# Mutations in a minibinder against a Bacteroidales DUF4890 protein

The target was a DUF4890 domain-containing protein from Bacteroidales.

Target sequence: MTVLCSLPMSAQKRGQRLSPEEMVNKKVEQLDKVLTLTDSQEKSVRSLYTDFYSKAIKREERKAKLDELNKSIEALLTDEQKKAFTEWNSKKAERASKRKQ

Starting binder sequence: SRRRRRRIRRRILRIMEELREDLQSNNADEIQFAINYLEFLIDEVEENEGDEELIKKLEDLLDQFFDKFEEVIASQ

Computed backbone of the complex, before any changes:
């Protein structure tokens, strides 16, 4: 495992944390389980998350940037995958709402 | 299981301790990474554990990082 070899010196001080690449890998794996991505879709999703994690987002821009990311992902999907994606996101929101009761 | 949830909670709390050291940083890239990482952790906890108390702790730390980021950017 060479997770830390190519990271900046400051990132190497963070022993317990995942690298940006490992974070992206986890998100792609998560979506693949839900959506069954093709290789082409996986490559595109990986690029979208890599780009997303490479930019600073102001507090007030956060919701809009997340919505933009989800729309970009959705544009890659078949109609069947889009239904699964919408359902998955709705279930996440529902779980969060129930825990706050 | 309750044992597994406690292990994951402890691990995330240790990661939060490491992240708190970054609040002393004046490097915008380090602050940006911490923000993105906290958002990643919140989503992971939501998806896998649903531990609301842990999510609230992560969100509080995220708010501190947003404040720090504004300070660092303004000083540039």
């Amino acid at each position: 495992m060479t997770v830390l070899c190519s990271l900046p010196m400051s990132a190497q001080k963070r022993g317990q944390r995942l690298s940006p690449e490992e974070m992206v890998n986890k998100k792609v794996e998560q979506l693949d389980k839900v959506l069954t991505l093709t290789d082409s879709q996986e490559k595109s999703v990986r690029s979208l998350y890599t780009d997303f994690y490479s930019k600073a987002i102001k507090r007030e821009e956060r919701k809009a940037k997340l919505d933009e990311l989800n729309k970009s992902i959705e544009a890659l999907l078949t109609d069947e995958q889009k239904k699964a994606f919408t359902e998955w996101n709705s279930k996440k929101a529902e779980r969060a709402s129930k825990r706050k009761q | 299981s309750r044992r597994r949830r406690r292990r994951i909670r402890r691990r995330i709390l240790r990661i939060m301790e490491e992240l708190r050291e970054d609040l002393q940083s004046n490097n915008a890239d380090e602050i940006q990474f911490a923000i993105n990482y906290l958002e990643f952790l919140i989503d992971e906890v939501e998806e896998n554990e649903g531990d609301e108390e842990l999510i609230k702790k992560l969100e509080d730390l995220l708010d501190q990082f947003f404040d720090k980021f504004e300070e660092v950017i303004a000083s540039q």

All structures were computed, and the effects on binding are predictions that no experiment has checked.

## Trial 1: tyrosine 37 to asparagine, phenylalanine 40 to tyrosine

These two binder mutations scored about level with the starting design, which remained the parent. Asn37 kept the hydrogen bond to the backbone of target Leu18 but gave up the ring's packing against target Arg17, Leu18 and Met23. Binder Tyr40 preserved most of the phenylalanine's contacts, and a new salt bridge from binder Glu18 to target Arg17 may have offset the lost packing.

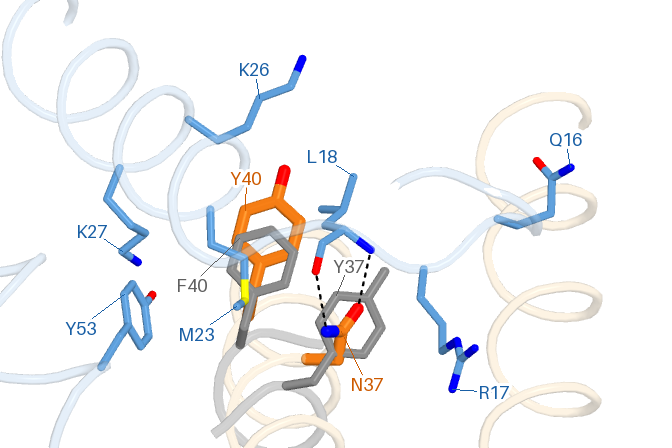
Binder tyrosine 37 to asparagine and phenylalanine 40 to tyrosine, with old side chains gray, new ones orange and target residues, including Arg17, Leu18 and Met23, blue. Each close-up shows one of several predicted models, with close polar atoms joined by dashes; the text follows the consensus of the predictions, so the two can differ.

## Trial 2: glutamate 46 to arginine, leucine 62 to glutamate

Predicted affinity hardly moved with these changes of charge, and neither was kept. Binder position 46 traded its salt bridge with target Arg99 for a backbone hydrogen bond with Arg95 and contact with Ala96. The pose shifted, and binder Glu62 paired with target Arg62, so the gains and losses may have cancelled.

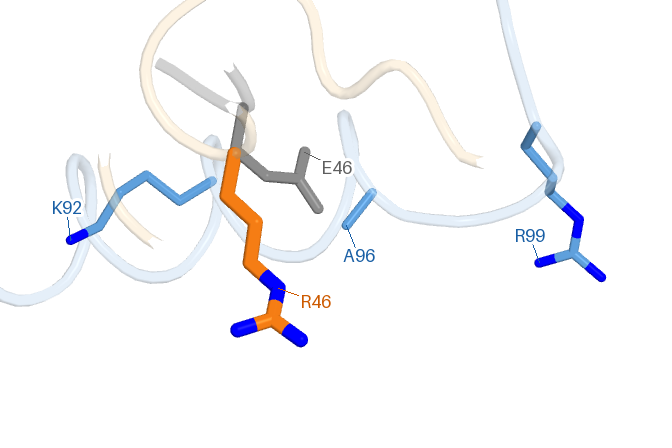
Binder glutamate 46 to arginine, beside target Lys92, Ala96 and Arg99.

## Trial 3: glutamate 18 to aspartate, asparagine 36 to glutamine

Shortening the acid and lengthening the amide improved the modelled interface, giving a new parent. Binder Glu18 had rested against target Gln16, whereas the aspartate formed salt bridges with target Arg14 and Arg17. Binder Asn36 had hydrogen-bonded to the backbone of target Tyr53; the glutamine stayed against that residue but reached the backbone of Phe52 and Lys55. Either better charge pairing or longer reach could explain the gain.

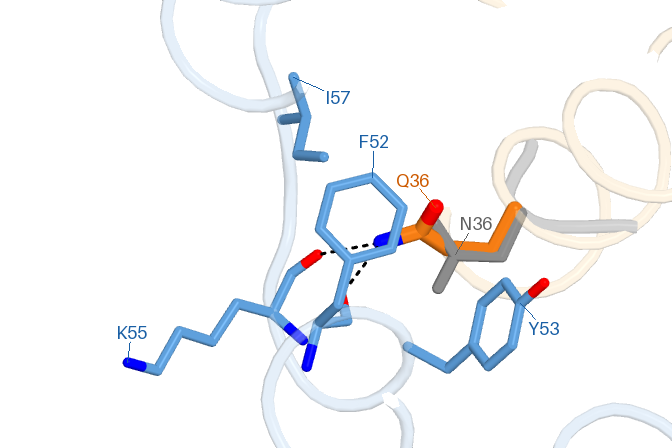
Binder asparagine 36 to glutamine, with target Phe52, Tyr53 and Lys55.

## Trial 4: phenylalanine 40 to glutamine, phenylalanine 69 to tryptophan

Replacing both phenylalanines brought a large predicted loss, and the parent stood. Binder Phe40 had lain among target Leu18, Met23, Lys26, Lys27 and Tyr53. Glutamine held only the lysines, hydrogen-bonding to Lys27. Binder Trp69 extended its contact from target Ala56 to Ile57 and Lys58, but the pose moved and binder Gln36 lost its bond to target Phe52. A polar amide probably suited the greasy patch poorly, though the bulkier tryptophan may also have contributed.

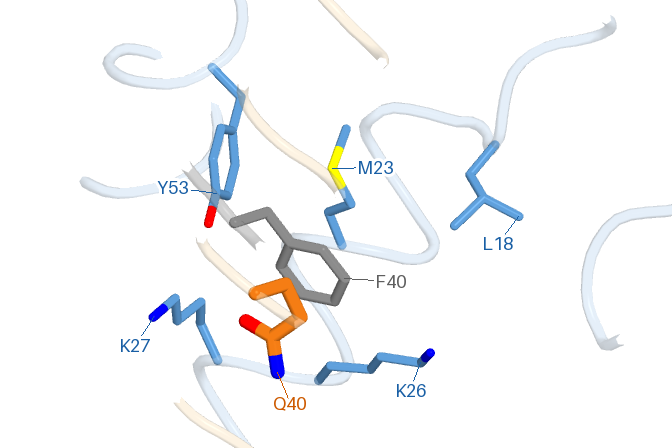
Binder phenylalanine 40 to glutamine, among target Leu18, Met23, Lys26 and Lys27.

## Trial 5: isoleucine 15 to valine, phenylalanine 40 to tyrosine

This conservative pair was neutral by the score and was not carried forward. Binder Val15 lay against target Gln16, which the isoleucine had only grazed. Binder Tyr40 still covered target Leu18, Met23, Lys26 and Lys27. As in trial 1, the site appeared to tolerate a hydroxyl on the aromatic ring.

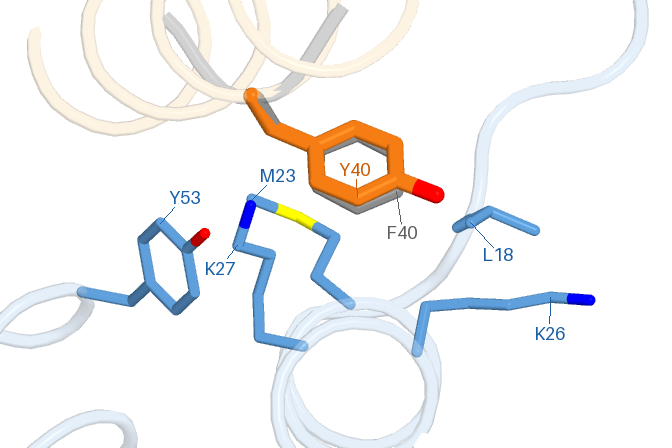
Binder phenylalanine 40 to tyrosine, with target Leu18, Met23, Lys26 and Lys27.

## Trial 6: glutamine 32 to phenylalanine, glutamine 36 to glutamate, glutamate 47 to aspartate, aspartate 67 to glutamate

Together these mutations were expected to reduce affinity, and all were dropped. In a shifted pose, binder Phe32 met target Tyr53, Ala56 and Ile57, and binder Glu36 paired with target Arg62, but both positions lost their hydrogen bonds to the target backbone. Binder Asp47 kept the bond to target Trp88 without the salt bridges to Lys92 and Arg95, while binder Glu67 let go of target Arg59. With polar contacts lost at every site, no single mutation could be blamed.

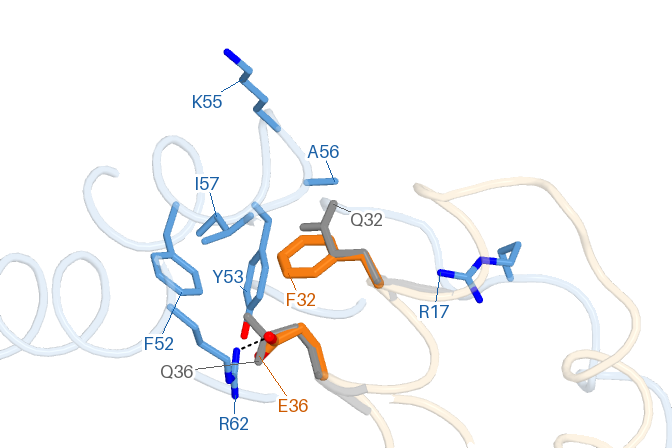
Binder glutamine 32 to phenylalanine and glutamine 36 to glutamate near target Tyr53, Ala56 and Arg62, with the old binder superimposed on the new pose.

## Trial 7: glutamate 21 to glutamine, aspartate 67 to glutamate

The double mutant was inferior by the score and was discarded. Binder position 21 lost only a marginal contact with target Arg14, whereas binder Glu67 again failed to keep the aspartate's salt bridge with target Arg59. That bridge seemed the likelier cause, suggesting that side-chain length mattered even with the charge conserved.

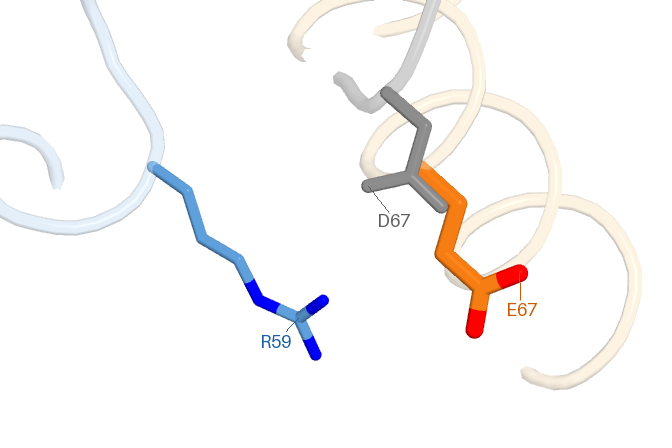
Binder aspartate 67 to glutamate, beside target Arg59.

## Trial 8: glutamate 39 to histidine, phenylalanine 40 to proline

A large predicted loss followed these adjacent mutations, leaving the parent in place. Binder Glu39 had paired with target Arg62, and binder Phe40 had covered the patch around target Met23. The mutant could not be placed reliably, so its contacts were unknown. Proline lacks the backbone NH needed within a helix and may have distorted the binder's second helix, besides removing the ring.

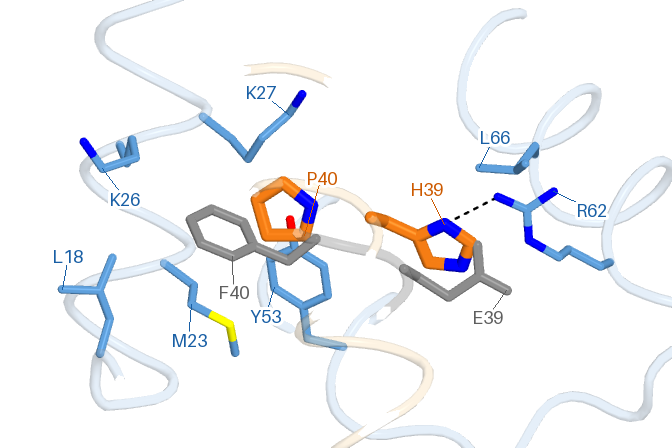
Binder glutamate 39 to histidine and phenylalanine 40 to proline, with target Met23, Tyr53 and Arg62.

## Trial 9: glutamate 46 to aspartate, glutamate 52 to aspartate

Shortening both acids was expected to enhance affinity, and this design became the parent. Binder Asp46 bridged to target Arg95 and Arg99, and binder Asp52 to target Arg99, just as the glutamates had. The contacts therefore did not explain the gain, although a shorter side chain may give up less freedom on forming the same salt bridge.

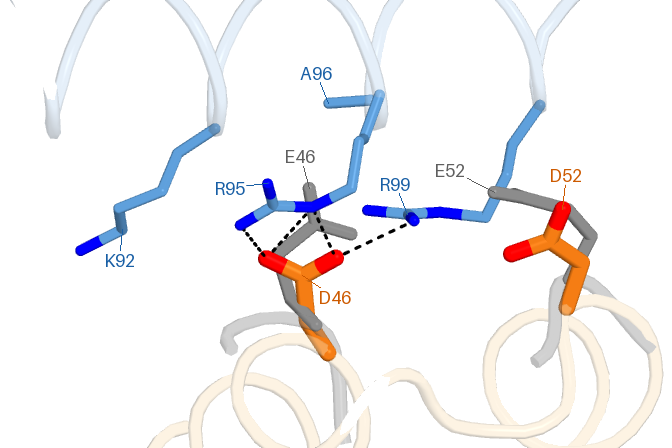
Binder glutamate 46 to aspartate and glutamate 52 to aspartate, near target Arg95 and Arg99.

## Trial 10: glutamine 32 to methionine

Methionine here left predicted affinity essentially unchanged, so the parent was retained. It lay against target Lys55 and Ala56 as the glutamine had, without the hydrogen bond to the Lys55 backbone. Binder Asp46 also lost its packing against target Arg95. The bond from position 32 thus appeared dispensable.

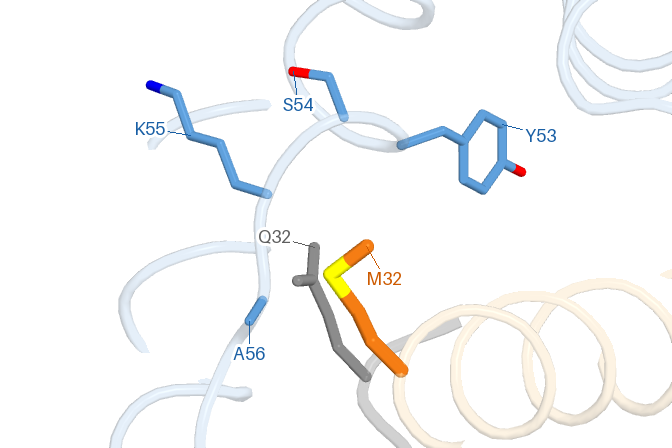
Binder glutamine 32 to methionine, beside target Ser54, Lys55 and Ala56.

## Trial 11: arginine 14 to tyrosine, phenylalanine 40 to leucine, aspartate 63 to valine, phenylalanine 66 to glutamine

The modelled interface deteriorated sharply with this set, and none of it was kept. Binder Leu40 no longer reached target Leu18, and binder Val63 could not replace the salt bridge with target Arg59. Binder Phe66 had lain along target Lys58, Arg59 and Arg62, but glutamine merely brushed Arg59. Binder position 14 had little contact to lose. Elsewhere, binder Gln36 and Asp52 lost polar links to target Lys55 and Arg99, respectively, so the damage was probably cumulative.

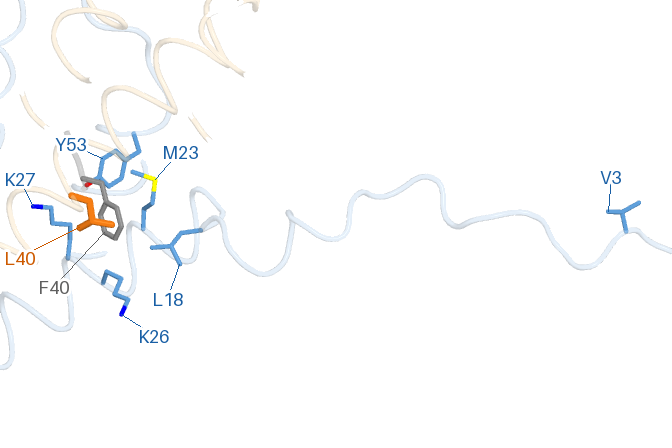
Binder phenylalanine 40 to leucine, among target Leu18, Met23, Lys26 and Lys27.

## Trial 12: glutamine 32 to methionine, glutamate 49 to leucine, leucine 62 to aspartate, aspartate 63 to serine

This combination was superior by the score and became the parent. Binder Met32 kept only the contact with target Ala56, and binder Ser63 replaced the salt bridge to target Arg59 with a hydrogen bond. The binder's Leu49 and Asp62 made no persistent contact with the target. Since Met32 alone had been neutral, the gain presumably involved the other mutations, but the contacts did not reveal how.

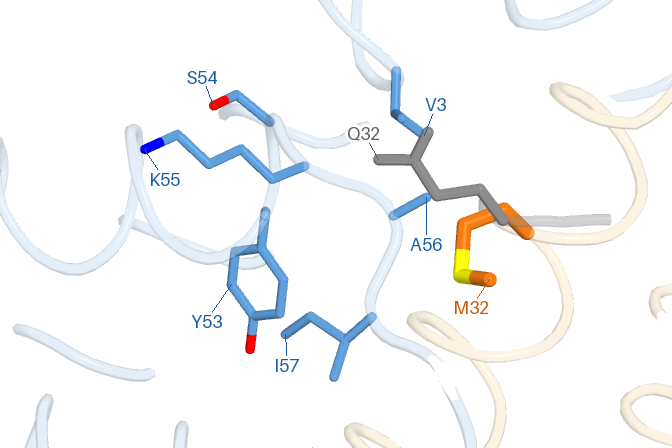
Binder glutamine 32 to methionine, with target Lys55, Ala56 and Ile57.

## Trial 13: arginine 11 to lysine

Exchanging one basic residue for another made no appreciable difference to the score, and the arginine stayed. Binder Arg11 had hydrogen-bonded to the backbone of target Gln16, which lysine scarcely reached. That bond to a target loop apparently contributed little.

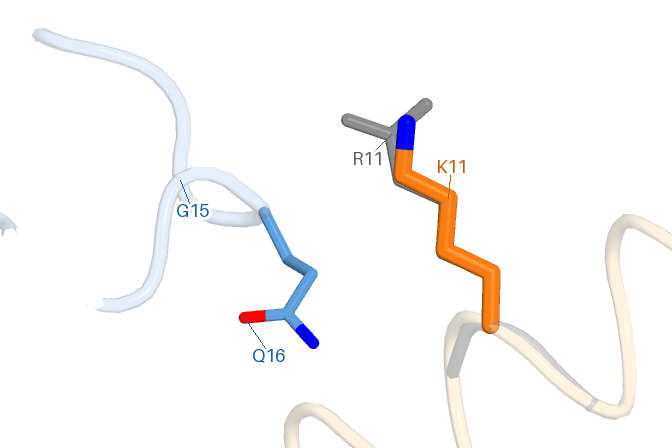
Binder arginine 11 to lysine, near target Gly15 and Gln16.

## Trial 14: phenylalanine 33 to leucine, phenylalanine 40 to methionine

Removing both rings produced neither a predicted gain nor a loss, and the parent was unchanged. Binder position 33 left target Pro20 and Met23 for Leu7. Binder Met40 lost target Lys26 and Lys27 but held Leu18 and Met23, while binder Asp43 gained a hydrogen bond to target Gln30. A ring at position 40 thus seemed unnecessary here, perhaps because methionine still reached Leu18, as glutamine and leucine had not.

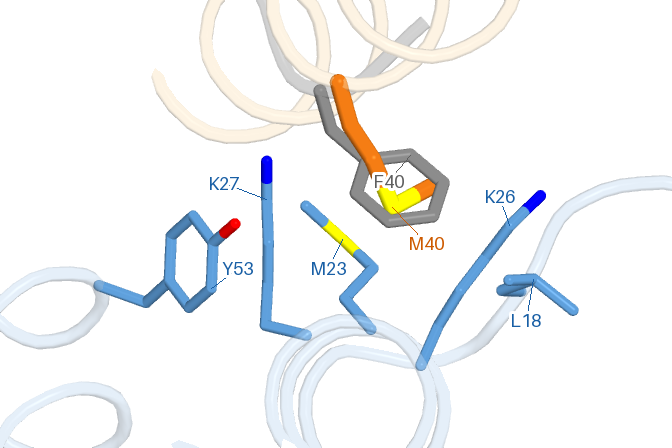
Binder phenylalanine 40 to methionine, with target Leu18, Met23, Lys26 and Lys27.

## Trial 15: phenylalanine 33 to tyrosine, glutamate 39 to arginine, glutamate 47 to leucine, phenylalanine 66 to tryptophan

These mutations gave a predicted loss and were set aside. Both larger rings added contacts, binder Tyr33 bonding to the backbone of target Leu18 and binder Trp66 spreading over target Ile57, Lys58 and Arg59. However, binder Arg39 put a positive charge beside target Arg62 where a salt bridge had been. Binder Leu47 still touched target Trp88 but lost the hydrogen bond to it and the bridge to Arg95. Losing the acids plausibly outweighed the extra packing.

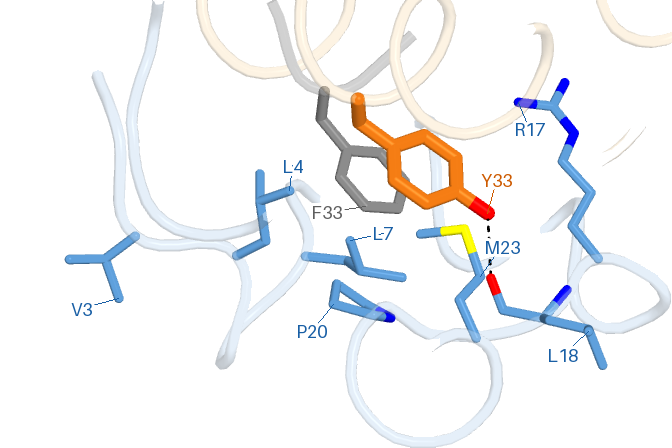
Binder phenylalanine 33 to tyrosine, among target Arg17, Leu18, Pro20 and Met23.

## Trial 16: leucine 58 to methionine

This single mutation yielded a predicted gain and was carried into the parent. Neither side chain made lasting contact with the target, and binder Tyr37 actually lost its hydrogen bond to the backbone of target Leu18. The contacts offered no explanation; altered packing between the binder's own helices was one possibility.

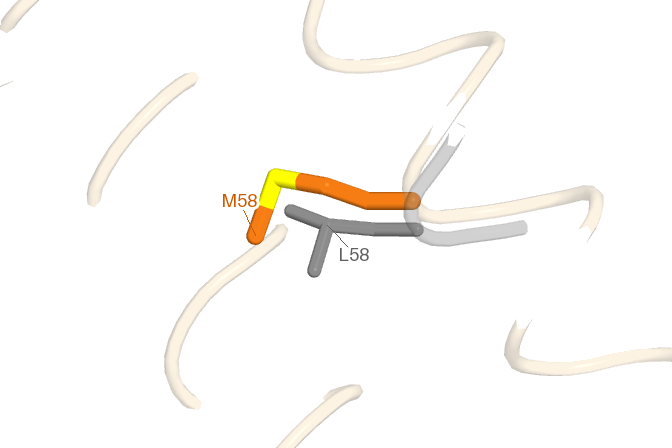
Binder leucine 58 to methionine, with no target residue near enough to be shown.

## Trial 17: aspartate 46 to glutamate, isoleucine 55 to methionine

With this pair the modelled interface deteriorated, and the parent stood. Binder Glu46 kept the salt bridges to target Arg95 and Arg99, and binder Met55 still lay against target Arg99, but binder Asp52 lost its bridge to that arginine. New contacts elsewhere, including one between binder Asp62 and target Arg62, did not compensate. The result agreed with trial 9 in suggesting aspartate at position 46, though neither trial isolated it.

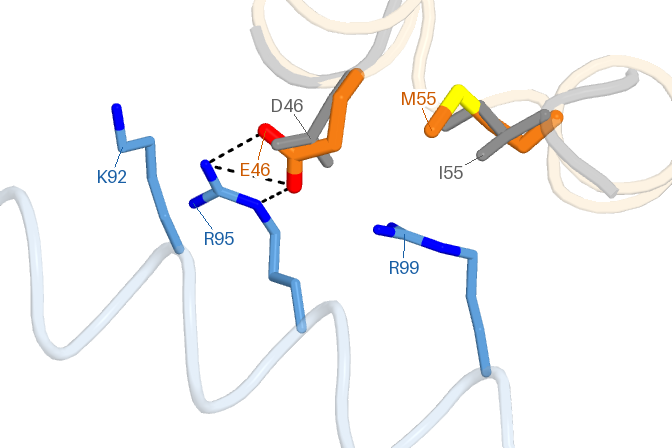
Binder aspartate 46 to glutamate and isoleucine 55 to methionine, beside target Lys92, Arg95 and Arg99.

## Trial 18: leucine 19 to methionine, lysine 56 to histidine

The design with both mutations scored much like the parent and did not replace it. Binder Met19 only skimmed target Arg17, as leucine had, and binder His56 took over the lysine's contact with target Arg99. Such similar contacts fitted the neutral outcome.

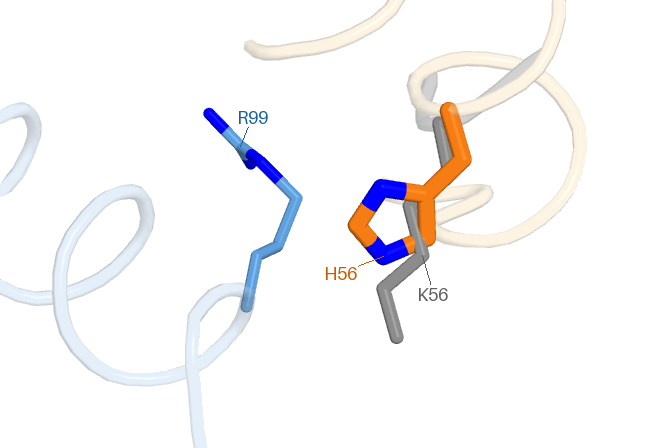
Binder lysine 56 to histidine, next to target Arg99.

## Trial 19: isoleucine 8 to glutamate, phenylalanine 33 to tyrosine

Expected affinity stayed about the same, and neither mutation was adopted. Binder Glu8 gave up the isoleucine's contact with target Leu4. Binder Tyr33 lost target Pro20 but again bonded to the Leu18 backbone, while binder Asp43 gained polar contacts with target Gln30 and Lys92. These additions may have balanced the lost packing.

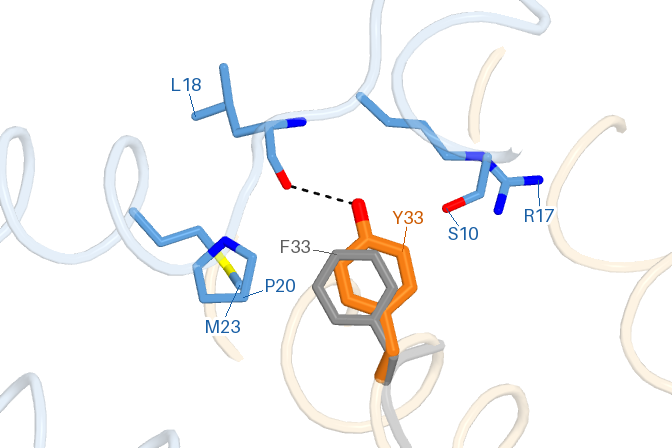
Binder phenylalanine 33 to tyrosine, with target Arg17, Leu18, Pro20 and Met23.

## The final design and what the target wants

The best design came from trial 16 and was far superior to the start by the score, with a confidently predicted interface. It carried Asp18 and Gln36 from trial 3, Asp46 and Asp52 from trial 9, Met32, Leu49, Asp62 and Ser63 from trial 12, and Met58 from trial 16.

Final binder sequence: SRRRRRRIRRRILRIMEDLREDLQSNNADEIMFAIQYLEFLIDEVDENLGDDELIKKMEDLDSQFFDKFEEVIASQ

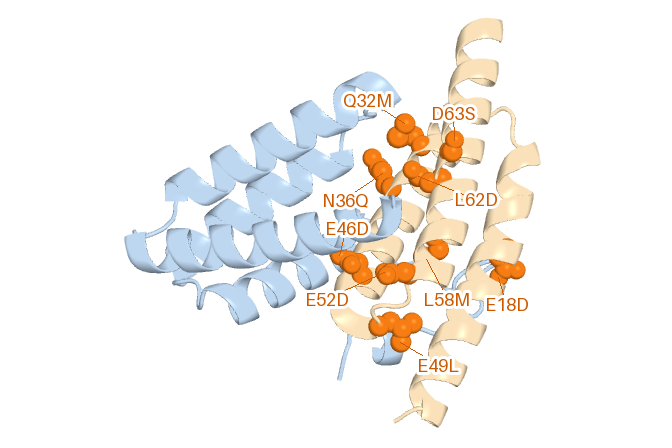
The final complex, with the target pale blue, the binder pale orange and side chains that differ from the start as orange spheres.

The predictions favored a hydrophobic center on the binder's second helix, surrounded by acids facing the target's basic residues. Binder Phe33, Tyr37 and Phe40 covered the region around target Leu18 and Met23. Position 40 appeared to need a largely nonpolar side chain reaching both, such as phenylalanine, tyrosine or methionine. Nearby, the favored design used binder Gln36 to hydrogen-bond to the target backbone around Tyr53 and Lys55, and the ring of binder Phe66 to cover target Lys58, Arg59 and Arg62.

Among the binder's acids, length seemed to matter as well as charge. The predictions favored Glu39 opposite target Arg62, Glu47 at target Trp88 and Arg95, Asp46 and Asp52 around target Arg99, and Asp67 at target Arg59. They disfavored designs with glutamine, leucine or proline at binder position 40, arginine at 39, aspartate or leucine at 47, glutamine at 66 or glutamate at 67, although each was tried only alongside other mutations. Added contacts alone did not ensure a predicted gain, and a position away from the target, binder 58, was able to supply one.